# Design review: a nanobody against a lipocalin-like domain-containing protein

Target, a lipocalin-like domain-containing protein: MKKRITLLSLLFLVATTIISCKKDTTSLKARMMGKWMISKIETTGYTAAETLNDPTKLNGTVTYGSTADYIDFKSNNDDQVELSLKGNRTIGTYTITYEDQFTMDLNDGLNYAAVNSITTTQFQFTSTINNRIKKVYYLTK

Starting nanobody, numbered sequentially along the chain: QLQLVESGGGLVQAGGSMRLSCAASRNIIDYSTGWHRQAPGKQRELVAKIDDPQTVYADSVKGRFTISRDNTKNTVYLQMNSLKVEDTAVYYCAAYSFAASKYYWGQGTQVTVSS

Predicted starting complex, target first:
Amino acid sequence: MKKRITLLSLLFLVATTIISCKKDTTSLKARMMGKWMISKIETTGYTAAETLNDPTKLNGTVTYGSTADYIDFKSNNDDQVELSLKGNRTIGTYTITYEDQFTMDLNDGLNYAAVNSITTTQFQFTSTINNRIKKVYYLTK
Amino acid sequence: QLQLVESGGGLVQAGGSMRLSCAASRNIIDYSTGWHRQAPGKQRELVAKIDDPQTVYADSVKGRFTISRDNTKNTVYLQMNSLKVEDTAVYYCAAYSFAASKYYWGQGTQVTVSS
């Protein structure tokens, strides 16, 4: 579409003068790479039975903030993602699919993620699993 | 190693109330903690759990039992109201460690509800 021809994109120049997407799909990967601390995760969609029977499944907002709570999008050959919550560490993979979308294959299943916002110090995205579970990650650097 | 010690069980008449306590040997804020029970001849079942801010209850106890936790005292409580004979069981305190992916259990306390 013509978003690139909006004056806003062009005036962004001041600072820049860019247009095209940057910079683009590879730009998402470059901006999201590295270790982010998790401040909170908001979860919906688990059933009552699931939350009763599995101590790792919770609805609502869970606050994190220790050095043991992080997600690390690595740029290794295999594009690994490491997730650590309350010291439980898992390793999966991630794949950029569109300019602001990616997937993560983690121990809770295949996550389809969409970026809500990302800056050099803050990153928020919404992940959907099985078309039912939604998790909003709030990350900081 | 995390140790859990239950107290507060005993004999109570149907319709009565009882409060169980579970003292932990260390801080439990990073654990999912709760109560399970085992009636004679039956399998152990989850009664209630708390992983702040979320509490979850088995359907058979909703509205009658309340779980709470005092992290400054490392203690988990189960307030049991409107007790029924079918609530008779050994009640076990449990704590799940996310970091170790395993449960720790207390020794259990008997609750007997008489008609």

Every structure and binding outcome described here is computed rather than measured.

## CDR2 and CDR3 along target residues 51–60

Step 1 is p.Gln54Leu, at a CDR2 glutamine that rests against target Leu58 and hydrogen-bonds to the backbone of target Asn59. The substitution is predicted to help binding greatly, and the variant becomes the parent, the design on which further substitutions are made. Leu54 gives up the hydrogen bond and lies against target Leu58 and Gly60, while binder Phe98 loses contact with target Pro55. Nonpolar packing beside the target's leucine is probably worth more than the polar bond.

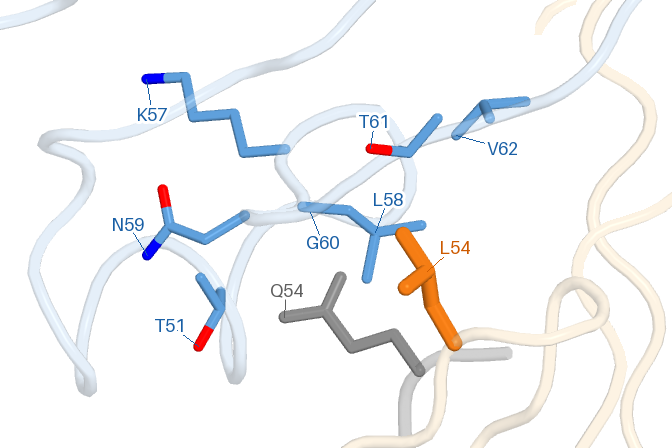
p.Gln54Leu near target Leu58, Asn59 and Gly60, with the old side chain gray, the new one orange and target residues blue. The close-ups each come from a single predicted structure, whose polar contacts are dashed; the description keeps to bonds found in a majority of the models.

Step 2, p.Val56Leu/p.Tyr96Asp, changes a CDR2 valine that touches target Thr51 and Leu52 and a CDR3 tyrosine that covers target Pro55 and Thr56. In the model, this pair strongly disfavors binding, and the parent stays. The variant cannot be placed reliably on the target, so its contacts are unknown. Crowding at position 56 or a charge in place of the ring at 96 could be responsible.

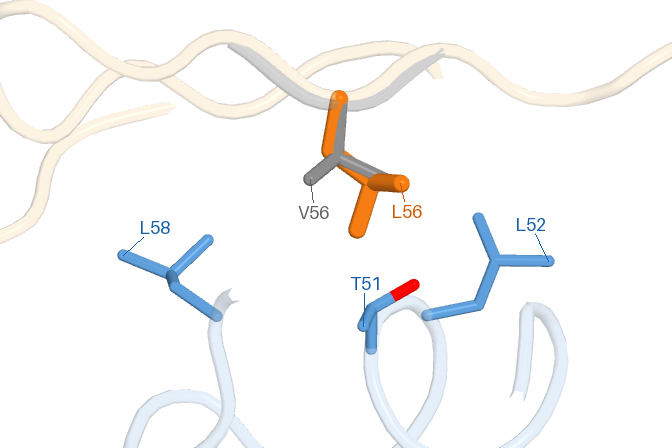
p.Val56Leu near target Thr51, Leu52 and Leu58, with the variant laid onto the parent's pose.

Step 3, p.Tyr96Phe/p.Tyr103Val, alters two CDR3 tyrosines that both meet target Pro55, with Tyr96 also reaching target Thr56. Here the substitutions sharply lower predicted binding and are dropped. No dependable bound arrangement emerges. Aromatic rings pack well on proline, so losing the ring at 103 may matter, but its effect cannot be separated from that of losing the hydroxyl at 96.

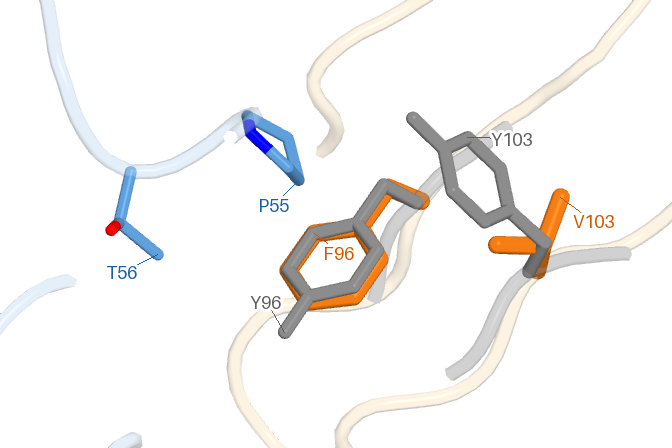
p.Tyr96Phe/p.Tyr103Val beside target Pro55 and Thr56.

Step 4, p.Val56Thr, returns to the binder valine against target Thr51 and Leu52. After this substitution, the predicted affinity is much lower, so valine stays. Binder Thr56 retains only the Leu52 contact. Elsewhere, binder Asp51 loses its salt bridge to target Lys86, binder Tyr96 leaves target Thr56, and binder Phe98 replaces Tyr103 on target Pro55. Threonine is close to valine in shape, which suggests that this spot tolerates a hydroxyl poorly.

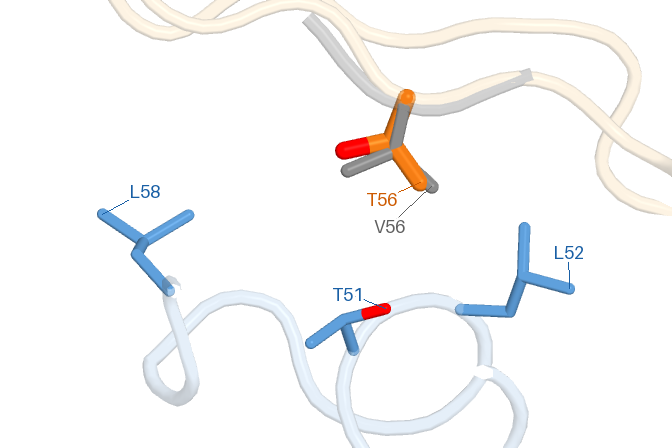
p.Val56Thr beside target Thr51, Leu52 and Leu58.

## The strand at target Thr61 and the turn at Lys86

Step 5, p.Pro53Asp, replaces a CDR2 proline that only grazes target Thr61. Introduced into this binder, it is a predicted improvement and is carried forward. Asp53 makes no lasting target contact, but its neighbor Asp52 gains a hydrogen bond to the backbone of target Thr63. The benefit is probably indirect, with the loop freer to adjust once proline's ring is gone.

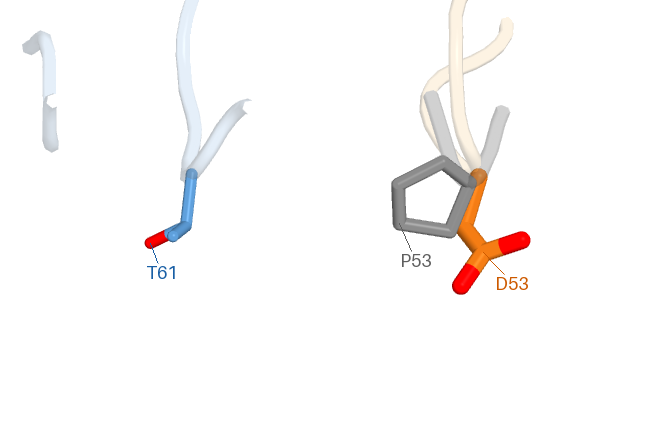
p.Pro53Asp near target Thr61.

Step 6 is p.Tyr57Trp/p.Ala99Gly. In CDR2, Tyr57 just brushes target Leu52, while in CDR3, Ala99 sits against target Gly87. When the pair enters the parent, modelled binding is weakened, and neither substitution is kept. Trp57 remains marginal, and Gly99 only skims target Lys86, Gly87 and Asn88. Loss of alanine's methyl group and a looser loop are plausible causes, though the tryptophan may contribute.

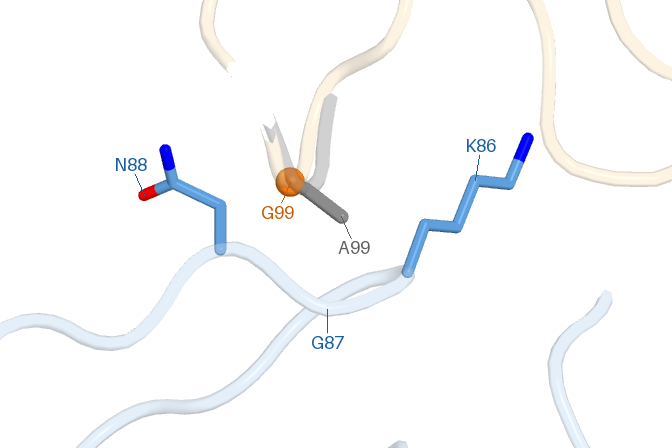
p.Ala99Gly beside target Lys86, Gly87 and Asn88.

Consider p.Phe98Leu, step 7. This CDR3 phenylalanine lies against target Thr56 and Lys86, and its backbone hydrogen-bonds to target Asn88. The substitution is expected to hurt binding and is set aside. Leu98 keeps the backbone bond but now contacts target Leu85 and Asn88. Binder Ala99 comes off target Gly87, although binder Asp52 adds a hydrogen bond to target Thr63. The ring seems to span two target loops in a way that leucine cannot.

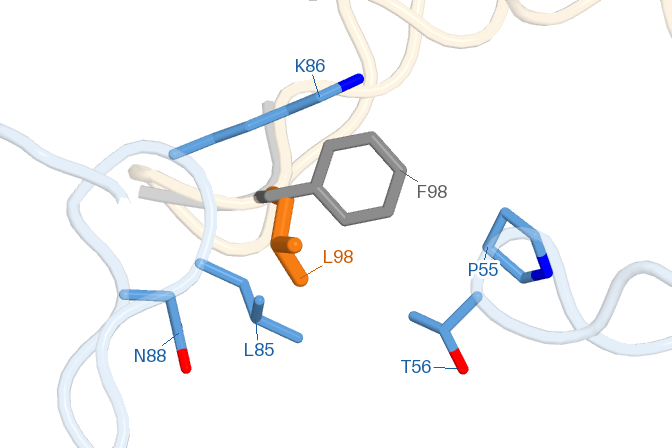
p.Phe98Leu among target Thr56, Leu85, Lys86 and Asn88.

## CDR1 and CDR2 around target Leu58, Thr63 and Lys86

Step 8, p.Asp51Trp, replaces a CDR2 aspartate that touches target Leu58 and forms a salt bridge with target Lys86. This substitution strongly disfavors predicted binding, and the parent is retained. Trp51 contacts target Leu58, Val62 and Lys86, while binder Asp30 takes over the salt bridge. These contacts do not explain the decline; the bulky indole may simply fit poorly.

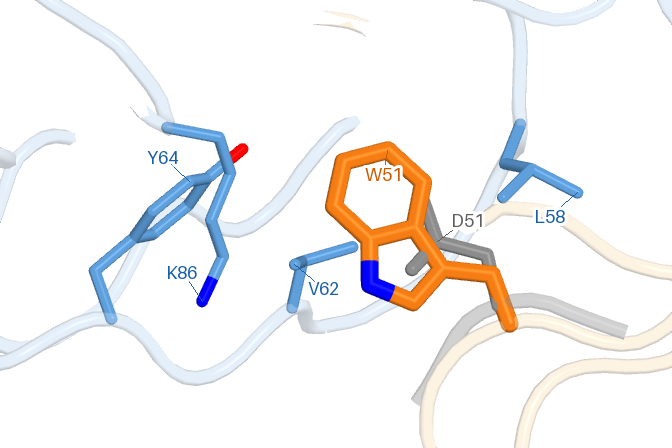
p.Asp51Trp among target Leu58, Val62, Tyr64 and Lys86.

Step 9, p.Ile29Leu/p.Asp52Pro, changes a CDR1 isoleucine in faint contact with target Lys86 and the CDR2 aspartate bonded to the backbone of target Thr63. Here computed binding falls steeply, and both substitutions are discarded. The model settles on no trustworthy complex. Proline could remove the hydrogen bond and distort CDR2, but it is not tested alone.

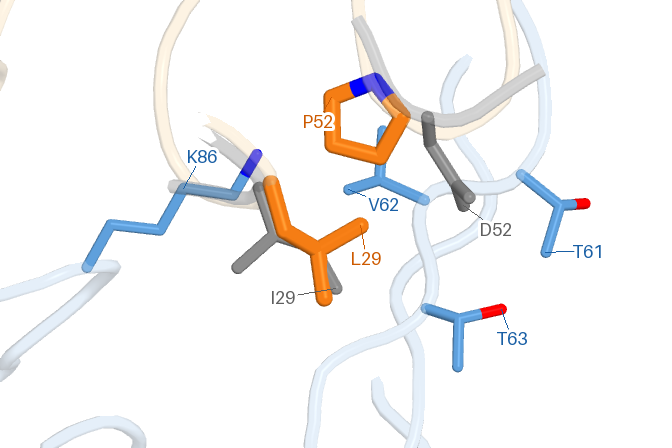
p.Ile29Leu/p.Asp52Pro near target Thr63 and Lys86, with the variant laid onto the parent's pose.

Step 10 is p.Ser32Val/p.Asp51Leu. Ser32 in CDR1 lightly touches target Pro55, and binder Asp51 still meets target Leu58 and pairs with target Lys86. After these substitutions, the predicted affinity is higher, and both join the parent. Val32 only brushes target Pro55 and Leu58. Leu51 nestles against target Leu58, Val62 and Lys86, and binder Asp30 again supplies the salt bridge. Tryptophan reaches the same residues and fares far worse, so a nonpolar side chain of moderate size probably suits this patch. Val32 may share the credit.

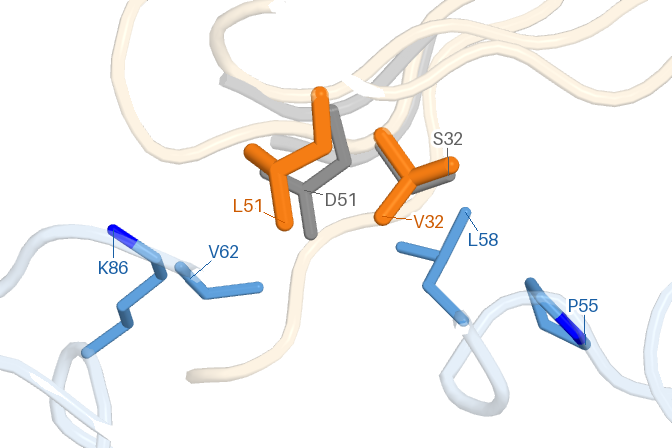
p.Ser32Val/p.Asp51Leu among target Pro55, Leu58, Val62 and Lys86.

Step 11, p.Asp52Ser, changes only the binder residue that hydrogen-bonds to the backbone of target Thr63. In this binder it is a neutral change for predicted binding, and aspartate stays. Ser52 also bonds to that backbone, which suggests that the negative charge is dispensable.

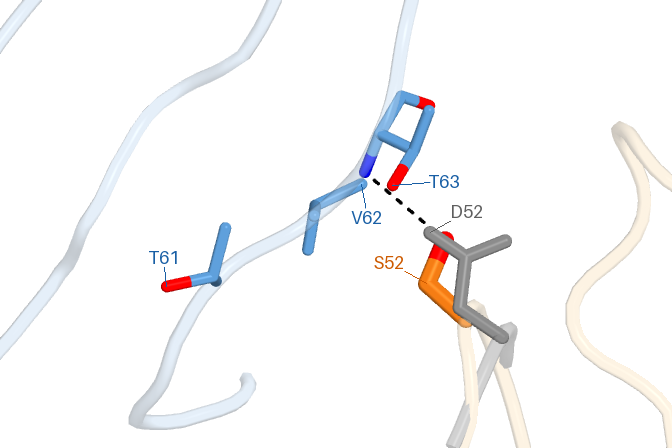
p.Asp52Ser beside target Thr61, Val62 and Thr63.

## The target loop from Pro55 to Gly60

Step 12, p.Tyr96Ile, replaces the CDR3 ring lying over target Pro55 and Thr56. When it is introduced into the parent, modelled binding is greatly weakened, so tyrosine remains. Ile96 reaches only Pro55. Binder Phe98 loses target Thr56 and its backbone bond to target Asn88, and picks up target Leu85. Binder Ala99 gains contact with Asn88, and binder Leu51 leaves target Lys86. The tyrosine appears both to cover the target loop and to help position the rest of CDR3.

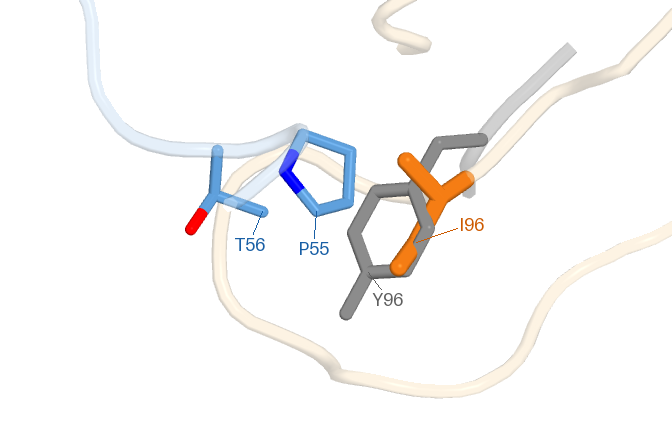
p.Tyr96Ile beside target Pro55 and Thr56.

Step 13 brings p.Asp52Lys/p.Leu54Asn. In the parent's CDR2, Asp52 bonds to the backbone of target Thr63, and Leu54 rests on target Leu58 and Gly60. The pair is predicted to hurt binding badly and is not kept. There is no reliable complex to inspect. A polar amide at 54 would be expected to undo leucine's advantage, and the long, positive lysine may add its own penalty.

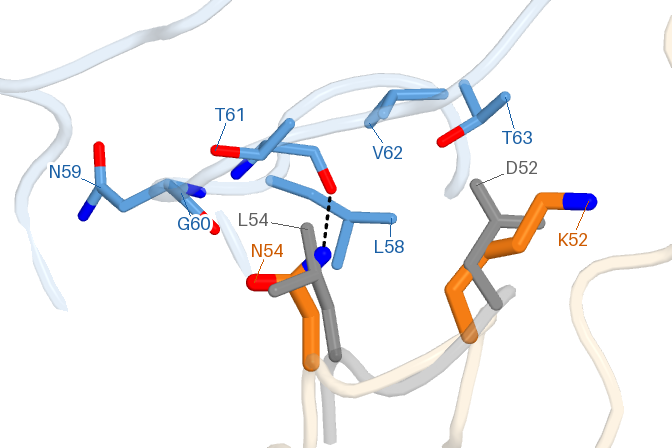
p.Asp52Lys/p.Leu54Asn along target Leu58 through Thr63.

Step 14, p.Leu54Ile, exchanges the binder leucine on target Leu58 and Gly60 for its isomer. The substitution has an essentially neutral influence on computed binding, and leucine stays. Ile54 touches the same residues, so nonpolar character seems to matter more here than the position of the branch.

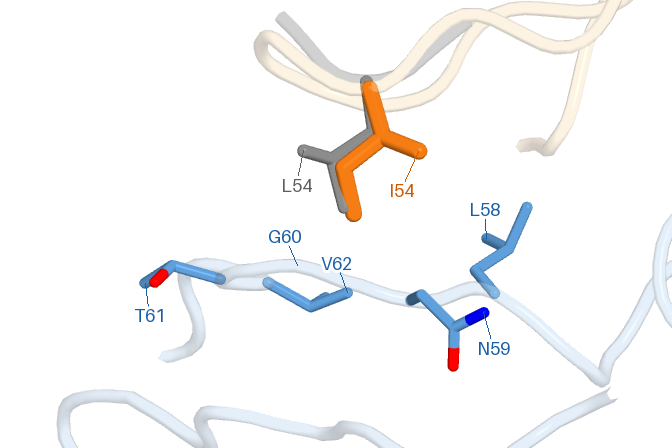
p.Leu54Ile beside target Leu58, Asn59 and Gly60.

Step 15, p.Tyr96Ile/p.Phe98Glu, replaces two CDR3 rings. Tyr96 covers target Pro55 and Thr56, while Phe98 meets target Thr56 and Lys86 and bonds through its backbone to target Asn88. Here the pair greatly lowers predicted binding, and the parent stands. The variant finds no convincing position on the target. Ile96 is already costly alone, so glutamate's share is unknown, but a negative charge that might pair with target Lys86 brings no rescue.

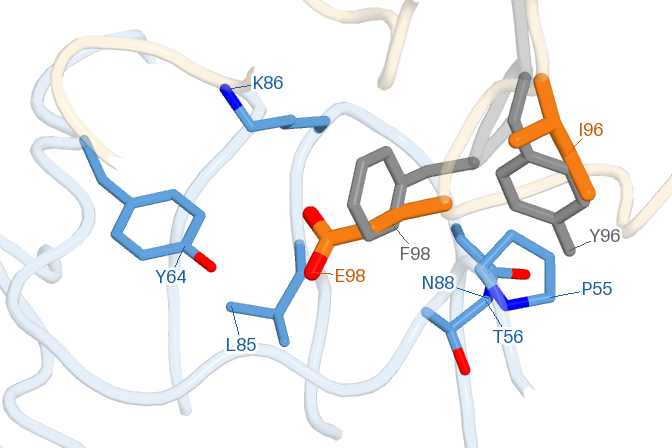
p.Tyr96Ile/p.Phe98Glu among target Pro55, Thr56, Lys86 and Asn88.

## The whole interface

The best design of the series is the step 10 variant, p.Ser32Val/p.Asp51Leu/p.Pro53Asp/p.Gln54Leu. It is predicted to bind far better than the starting nanobody, and its interface is modelled with confidence.

Its sequence: QLQLVESGGGLVQAGGSMRLSCAASRNIIDYVTGWHRQAPGKQRELVAKILDDLTVYADSVKGRFTISRDNTKNTVYLQMNSLKVEDTAVYYCAAYSFAASKYYWGQGTQVTVSS

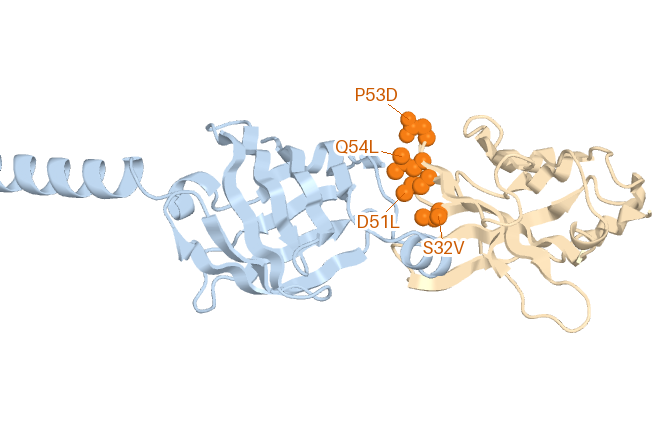
The final complex, with the target pale blue, the binder pale orange and the side chains that differ from the start as orange spheres.

The predictions favor medium-sized nonpolar side chains in CDR2: leucine or isoleucine at 54 against target Leu58 and Gly60, valine at 56 against target Thr51 and Leu52, and leucine at 51, tested only alongside Val32, against target Leu58, Val62 and Lys86. Binder position 52 accepts aspartate or serine to bond with the backbone of target Thr63, and 53 does better as aspartate than as proline.

In CDR3, they favor tyrosine at 96 over target Pro55 and Thr56 and phenylalanine at 98 between target Thr56 and Lys86. Binder Ala99 and Tyr103 look worth keeping, though each is changed only as part of a pair. The modelled interface also uses binder residues that are never varied: Asp30 pairs with target Lys86, framework Leu46 touches target Leu52, Lys49 bonds to the target backbone at Thr51, Asp54 and Lys57, and Ser101 bonds to target Asn88.

The predictions argue against tryptophan at binder position 51, polar side chains at 54 or 56, and aliphatic replacements for the rings at 96 and 98. Proline or lysine at 52 and leucine at 56 are also suspect, on the weaker evidence of paired substitutions.